# Fitting a minibinder to an NtrC family response regulator

The site on this DNA-binding NtrC family response regulator from Acidobacteriaceae posed a mixed chemical problem. Leucines, valines and phenylalanines lay among acidic side chains, beside a strand with backbone groups available for hydrogen bonding. A binder had to cover the oily surface while accommodating its polar neighbors.

Target sequence: MPEMIKTGLLLVDDDDDLRETLRLILEHGGFEVLSAGNVNDALKLIGANIFDVLVSDLHVPNDGDGLTVVSGVRHSNPKAVTVIFSAHPEMKAAAAAILAQTDEVFVSHRPS

Starting 68-residue minibinder: MKISLTIDEKFLKKFAKKNNNLAYKVKSILFDKFAKFAKESGEEIKKNKDGSVTITVELDDLKKELKQ

Co-folded model of the target and the binder:
């Protein structure tokens, strides 16, 4: 059955401008978005809410922090869909490991 | 600040098959908005040799457009 009410989405990214831009896009697309700029704030939101979708950067702000958030969301809601948004080349191996725990991965690059 | 979004070929093929997975819905929403804005701003959408597509936008300009 399709979702009948706005899907709860957790957005995690340490860049304030990118996070706000992504939030606007995703809310316009019909999601109910809560956002966090770091792992600790993300985990607080996970403890207080049930999310259907996670969109997270791998660096929040440290390498691998996104995996911690993925694990937290999936523990709270095993049906949650997770999407990783990262372009760090050194994290390709980590992205592959995260793909075993997530549904999809975006790859992005920030031009110089 | 400029930001680039690269969408791999596997996503593009799955999207065409009407996948109802929420992850694909998220990715398609982001892809469509970035692509539409890039075309309206006169920026090019780059097709890479591996079949992926890269869209680059100025974040501040995209943010303004979203707020109307």
């Amino acid at each position: 059955m399709p979702e009948m009410i706005k899907t709860g989405l957790l957005l995690v990214d340490d860049d304030d401008d990118l996070r706000e831009t992504l939030r606007l896009i995703l809310e316009h697309g019909g999601f109910e978005v809560l956002s966090a700029g770091n792992v600790n704030d993300a985990l607080k939101l996970i403890g207080a809410n049930i999310f259907d979708v996670l969109v997270s950067d791998l660096h929040v702000p440290n390498d691998g922090d996104g995996l911690t958030v993925v694990s937290g969301v999936r523990h709270s809601n095993p049906k949650a869909v997770t999407v990783i948004f990262s372009a760090h080349p050194e994290m390709k191996a980590a992205a592959a490991a995260i793909l075993a725990q997530t549904d999809e991965v975006f790859v992005s690059h920030r031009p110089s | 600040m400029k930001i680039s979004l690269t969408i791999d070929e596997k996503f593009l093929k799955k999207f065409a098959k009407k996948n109802n997975n929420l992850a694909y819905k998220v990715k398609s929403i982001l892809f469509d908005k970035f692509a539409k804005f890039a075309k309206e701003s006169g920026e090019e959408i780059k097709k890479n040799k591996d079949g992926s597509v890269t869209i680059t936008v100025e974040l501040d300009d995209l943010k303004k457009e979203l707020k109307q």

The binder met this site with its first strand and its second and third helices. All structures and binding effects described here were computed, not measured in a laboratory. Each mutant carried substitutions in the binder and was compared with the parent sequence, meaning the best design up to that point.

## 1. K63L

K63, in the binder's third helix, formed a salt bridge with target D17 and lay against target E20. For the K63L mutant, the interface was predicted to bind better.

Leucine packed against target D17, E20 and T21, while binder L66 also reached T21 and binder K67 left target L24. An exposed salt bridge competes with water, so a closer nonpolar fit may have been worth more. K63L entered the parent sequence.

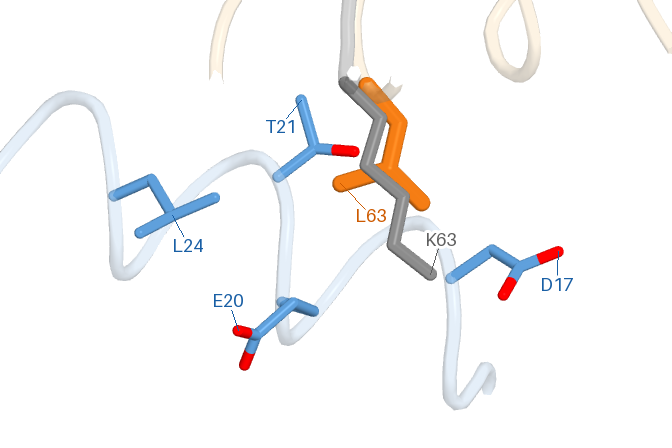
K63L beside target D17, E20, T21 and L24, with the old side chain gray, the new one orange and target residues blue. Dashes in these pictures mark polar contacts in a single prediction; the description keeps to bonds found in a majority of the models.

## 2. M1F, L30M and L59W

Binder M1 touched target R110, L30 in the second helix rested on target I25 and L26, and L59 in the third met target D17, L18 and T21. Per the model, M1F, L30M and L59W together probably lowered affinity sharply.

No reliable bound arrangement emerged, so contacts could not explain the loss or single out a substitution. The mutant was dropped.

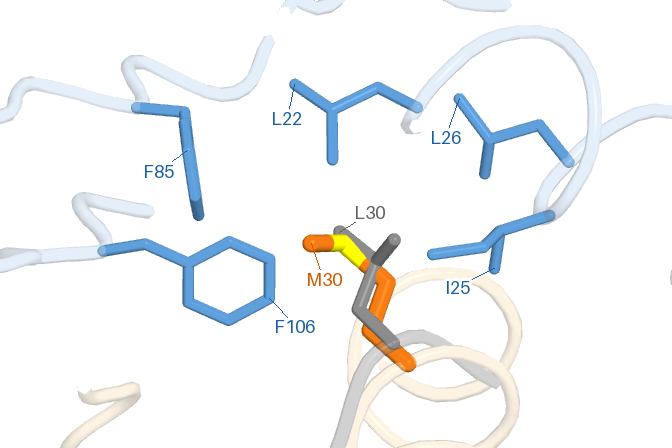
L30M with target L22, I25, L26, F85 and F106.

## 3. M1P, S4A and I7V

Binder M1 still touched target R110. In the first strand, S4 leaned on target H109 and hydrogen-bonded to its backbone, while I7 had no consistent partner in this parent. Here was the prediction for M1P, S4A and I7V: the mutant bound the target better.

P1 made no lasting contact, A4 kept the backbone bond, and V7 packed on target F106. The strand may have seated more neatly, though no substitution could be credited individually. All three joined the parent sequence.

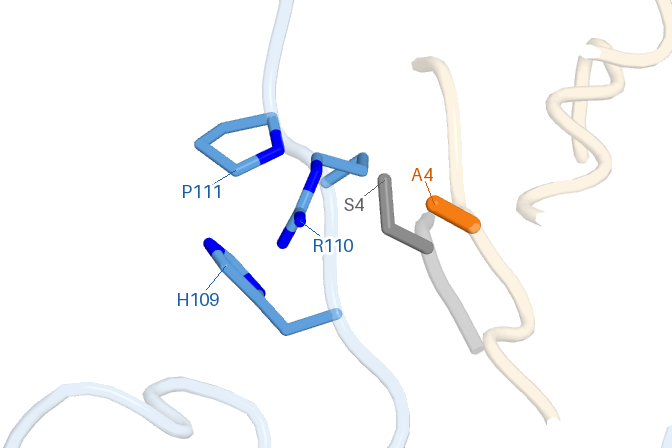
S4A near target H109, R110 and P111.

## 4. I3K, A23K and K25R

I3, in the binder's strand, covered target L18, while second-helix A23 and K25 touched target E104 and F31, respectively. With I3K, A23K and K25R, the binder was predicted to hold the target less firmly.

K3 exchanged L18 for a salt bridge with target D15, K23 met target V81 and E104, and R25 added a hydrogen bond to the backbone of target G29. These polar gains may not have repaid uncovering a leucine. The parent sequence stayed.

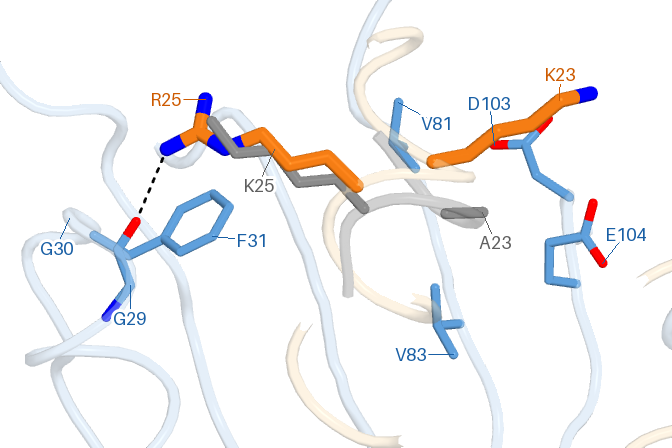
A23K and K25R around target G29, F31, V81 and E104.

## 5. Y24I

Y24, in the binder's second helix, had hydrogen-bonded to target E104 at the start but had no regular partner in this parent. For the Y24I mutant, the computed binding was essentially no different.

Isoleucine also lacked a steady partner, which plausibly explained the tie. Elsewhere, binder K2, L5 and L12 reached target P111, F85 and V105, respectively, without evident benefit. The substitution was not adopted here.

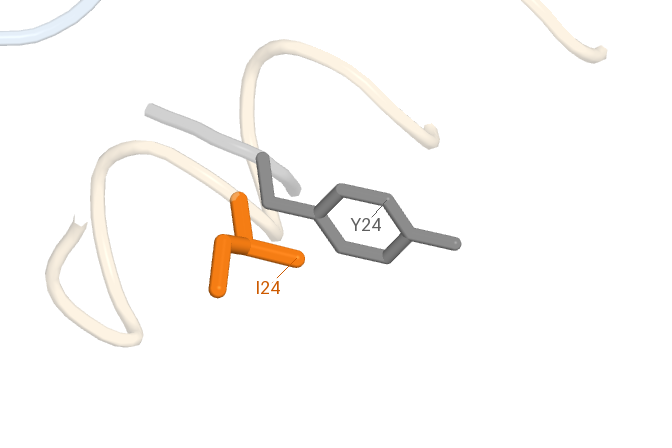
Y24I, with no target residue near enough to be drawn.

## 6. K27A

Binder K27, in the second helix, formed a salt bridge with target E104 and packed on target F106. Per the model, K27A probably left affinity about unchanged.

Alanine touched target V105 instead. Binder L5, A23 and V26 picked up target F85, V81 and L9, respectively, while binder I29 left target I25. The salt bridge seemed dispensable, perhaps because repacking compensated. The parent sequence retained K27.

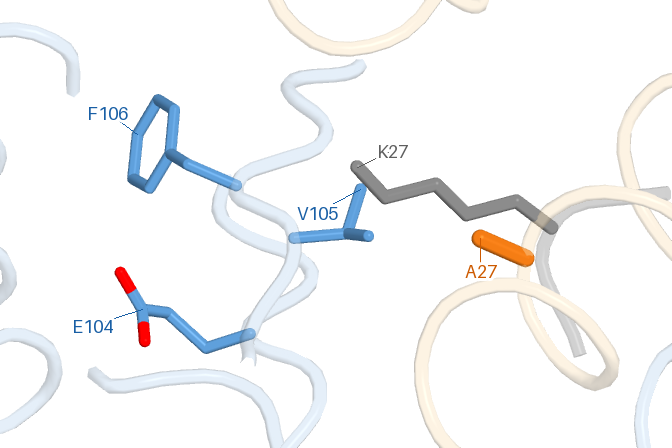
K27A beside target E104, V105 and F106.

## 7. L5I and L62W

L5, in the binder's strand, rested on target F106, and third-helix L62 on target T21. The forecast for L5I with L62W was that the mutant bound far worse.

I5 kept F106 and added target S108, while W62 spread onto target I25. Binder I29 and F34 both lost I25, suggesting that the large ring displaced useful packing, although L5I could also have contributed. Neither was kept.

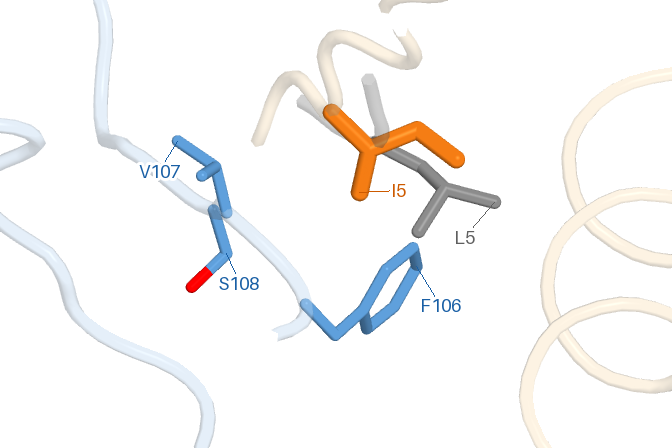
L5I next to target F106, V107 and S108.

## 8. T6K, L22I and L62I

Binder T6 only brushed the target strand at F106, V107 and H109. Second-helix L22 sat on target T7, V53 and V81, and binder L62 on target T21. With T6K, L22I and L62I, the binder was expected to hold the target less firmly.

K6 made a backbone bond with target V107, I22 traded target T7 for F31, and I62 merely grazed target T21 and I25. Isoleucine branches nearer the backbone than leucine, which may have loosened the fit at binder position 62. The set was discarded.

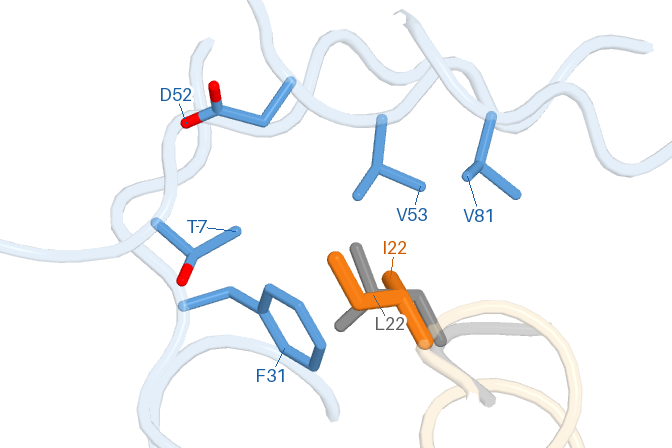
L22I among target T7, F31, D52, V53 and V81.

## 9. V26F

V26, in the binder's second helix, packed against target F31. For the V26F mutant, the interface was predicted to bind worse.

The ring reached target L26 and V55 in place of F31, but binder L30 lost target L26 and binder I3 lost target L18. Phenylalanine was probably too large for this space, gaining contacts at its neighbors' expense. Valine stayed.

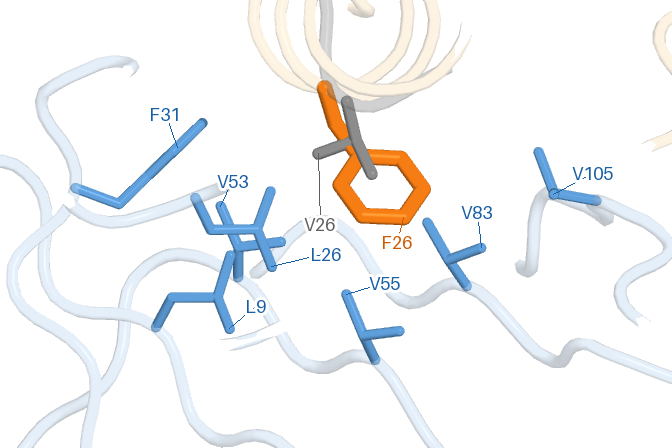
V26F surrounded by target L9, L26, F31, V53, V55 and V83.

## 10. L5A and F34V

Binder L5 lay on target F106, and F34, in the second helix, on target I25. Per the model, L5A with F34V probably cut affinity greatly.

A5 still touched F106, but V34 had no dependable contact. Shrinking both side chains likely left less hydrophobic surface buried. The parent sequence was unchanged.

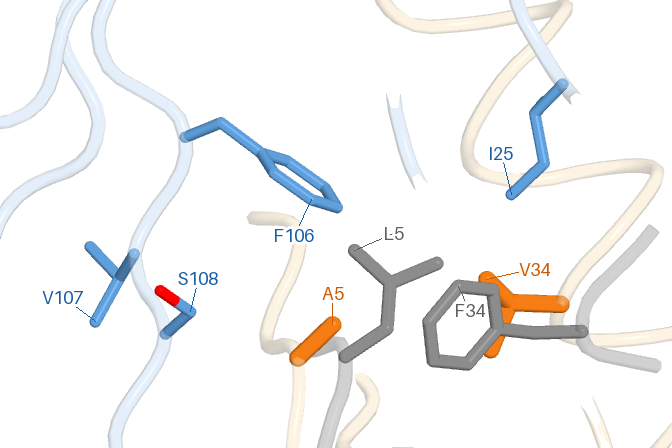
L5A and F34V with target I25, F106, V107 and S108.

## 11. A4R and L5G

Binder A4 paired with the backbone of target H109, next to the contact between binder L5 and target F106. For A4R with L5G, the prediction came down to weaker binding.

R4 preserved the backbone bond and reached target P111, and binder F34 gained target L22. G5 only skimmed target V107, S108 and H109. Glycine offers no side chain to cover F106 and makes strands more flexible, either of which could have hurt. The pair was set aside.

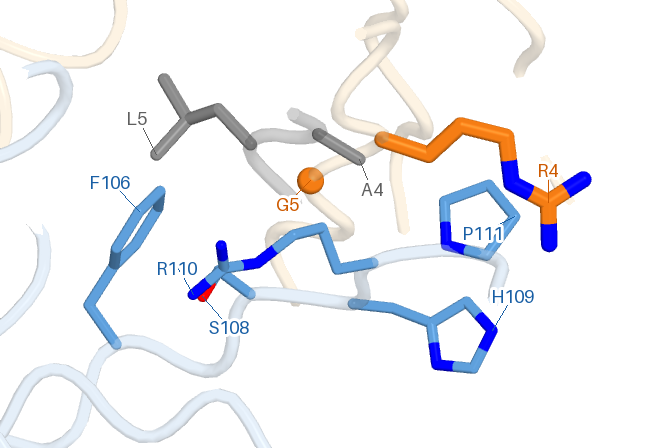
A4R and L5G along target F106, S108, H109, R110 and P111.

## 12. K25W and L62I

Binder K25 touched target F31, and binder L62 touched target T21. With K25W and L62I, the modelled binder held the target far less firmly.

W25 found no partner beyond F31, and I62 again made only glancing contact with target T21 and I25. The recurrence cast suspicion on L62I, but it was never tested alone. Neither substitution was carried forward.

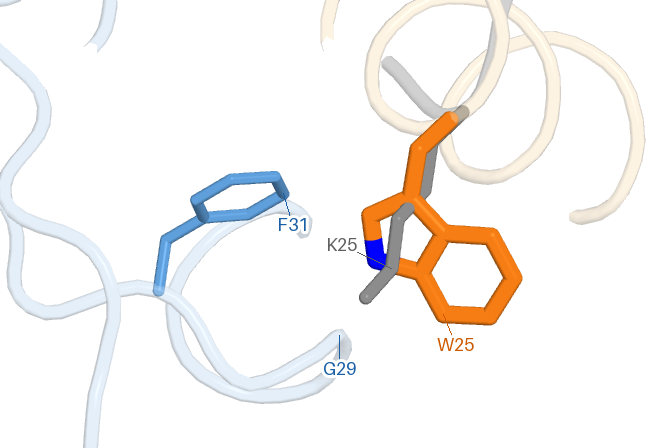
K25W near target G29 and F31.

## 13. L22K, A23E and F34Y

In the second helix, binder L22 covered target T7, V53 and V81, A23 met target E104, and F34 met target I25. For the L22K, A23E and F34Y mutant, the interface was predicted to bind much worse.

K22 scarcely reached the former partners, E23 touched target V81 but lay near the negative charges of target D103 and E104, and Y34 kept I25. Lost packing and charge repulsion were both plausible causes. The parent sequence stood.

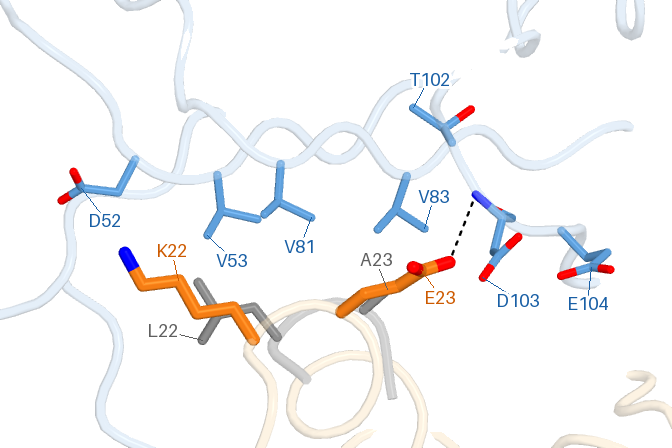
L22K and A23E facing target D52, V53, V81, D103 and E104.

## 14. Y24I and L30I

Binder Y24 had no consistent partner, whereas binder L30 packed on target I25, L26 and F106. Per the model, Y24I with L30I probably boosted affinity.

I30 left I25 and nestled among target L22, L26, F85 and F106, while I24 touched target E104. Binder K2, L5 and A23 gained target P111, F85 and V81, respectively. Because Y24I alone had been neutral on the same parent, L30I was the likely driver, perhaps through a better shape match to this oily patch, though the two may have cooperated. Both entered the parent sequence.

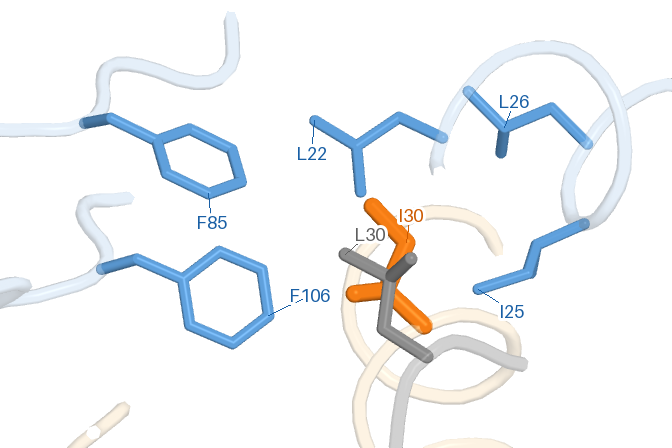
L30I amid target L22, I25, L26, F85 and F106.

## 15. T6W and I30T

Binder T6 hydrogen-bonded to the backbone of target V107, and binder I30 filled the patch formed by target L22, L26, F85 and F106. The computed verdict on T6W with I30T was far poorer binding.

The mutant had no trustworthy bound structure, leaving no contacts to interpret. Threonine is branched like isoleucine but smaller and polar, so it might have suited that patch badly; the tryptophan could also have interfered. Both were rejected.

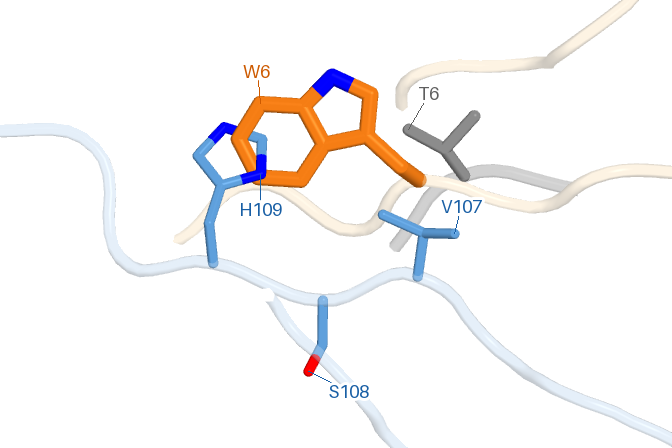
T6W laid onto the parent's pose, beside target V107, S108 and H109.

## 16. V26A and L62R

Binder V26 now touched target F31, V53 and V83, and binder L62 still lay on target T21. With V26A and L62R, the predicted hold on the target was much weaker.

A26 kept only F31, R62 made no stable contact, and binder L59 lost target D17. Binder K14 gained a salt bridge with target E104 and binder L22 reached target T7, but these apparently could not offset the lost packing in both helices. The mutant was not kept.

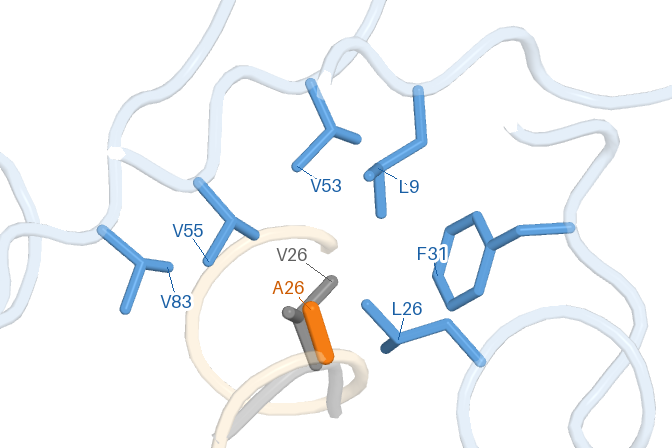
V26A with target L9, L26, F31, V53, V55 and V83.

## 17. K67Y

K67, at the end of the binder's third helix, just grazed target E20 and L24. For the K67Y mutant, the interface was expected to bind about the same.

Tyrosine packed on both and hydrogen-bonded to E20, while binder A4 lost its packing on target H109. Contacts at this exposed edge may have added little. Lysine remained.

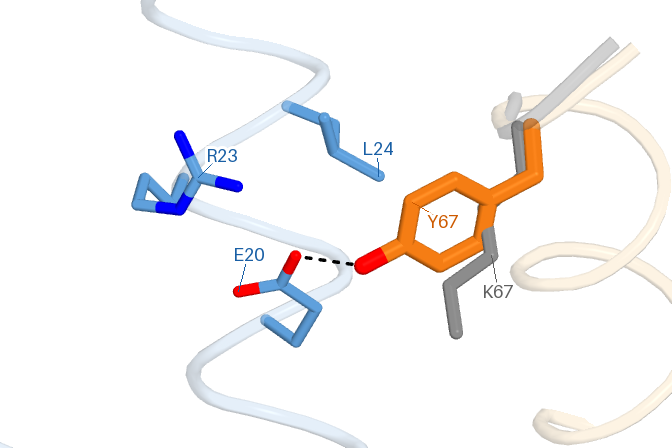
K67Y alongside target E20, R23 and L24.

## 18. I3W and I29L

Binder I3 touched target L18 and R110, and second-helix I29 touched target G29 and F31. Per the model, I3W with I29L probably lowered affinity.

W3 added target D15 and H109, and L29 kept the same partners. Binder F11, N20 and L22 gained target L99, D103 and T7, respectively, but binder L5, A23 and I24 lost target S108, V81 and E104. The shifts suggested a reseated binder, though they did not clearly explain the loss. The pair was dropped.

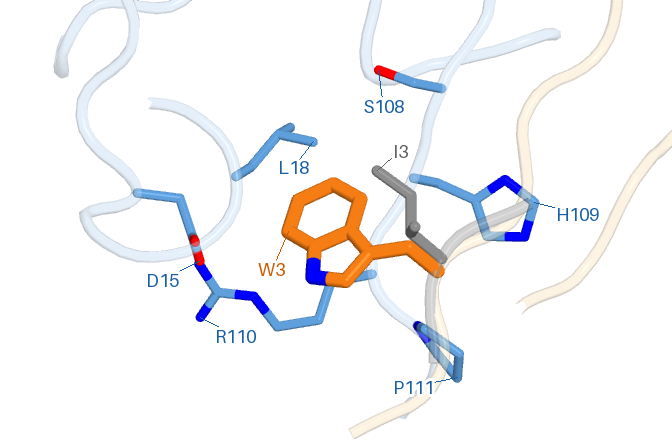
I3W near target D15, L18, H109 and R110.

## The resulting design

The best design was mutant 14, carrying M1P, S4A, I7V, Y24I, L30I and K63L. It was predicted to bind far better than the start, with a confidently modelled interface.

Final sequence: PKIALTVDEKFLKKFAKKNNNLAIKVKSIIFDKFAKFAKESGEEIKKNKDGSVTITVELDDLLKELKQ

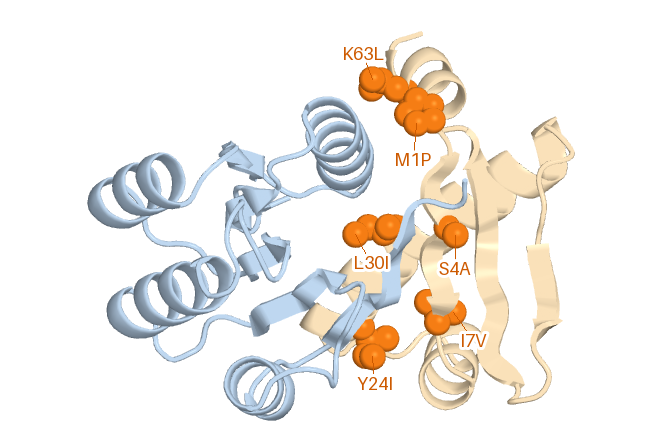
The final complex, with the target pale blue, the binder pale orange and side chains that differ from the start as orange spheres.

## What the predictions favored

The predictions favored a binder strand paired through A4 and T6 with the backbone of target H109 and V107, with nonpolar I3, L5 and V7 covering target L18, F85 and F106. In the second helix, they favored isoleucine at 30 against target L22, L26, F85 and F106, a compact valine at 26, leucine at 22 over target V53 and V81, and phenylalanine at 34 on target I25. In the third, leucines at 59, 62, 63 and 66 covered the target helix around T21, and leucine at 63 outperformed a salt-bridging lysine. Binder positions 24, 27 and 67 tolerated the single changes tried.

The clearest thing to avoid was an aromatic ring at binder position 26. Mutants that shrank L5 or F34, replaced L62, put charge at 3 or 22, or placed an acid near target D103 and E104 also fared worse, although each carried other substitutions. Overall, this target appeared to want well-fitted hydrophobic side chains more than added bulk or extra salt bridges.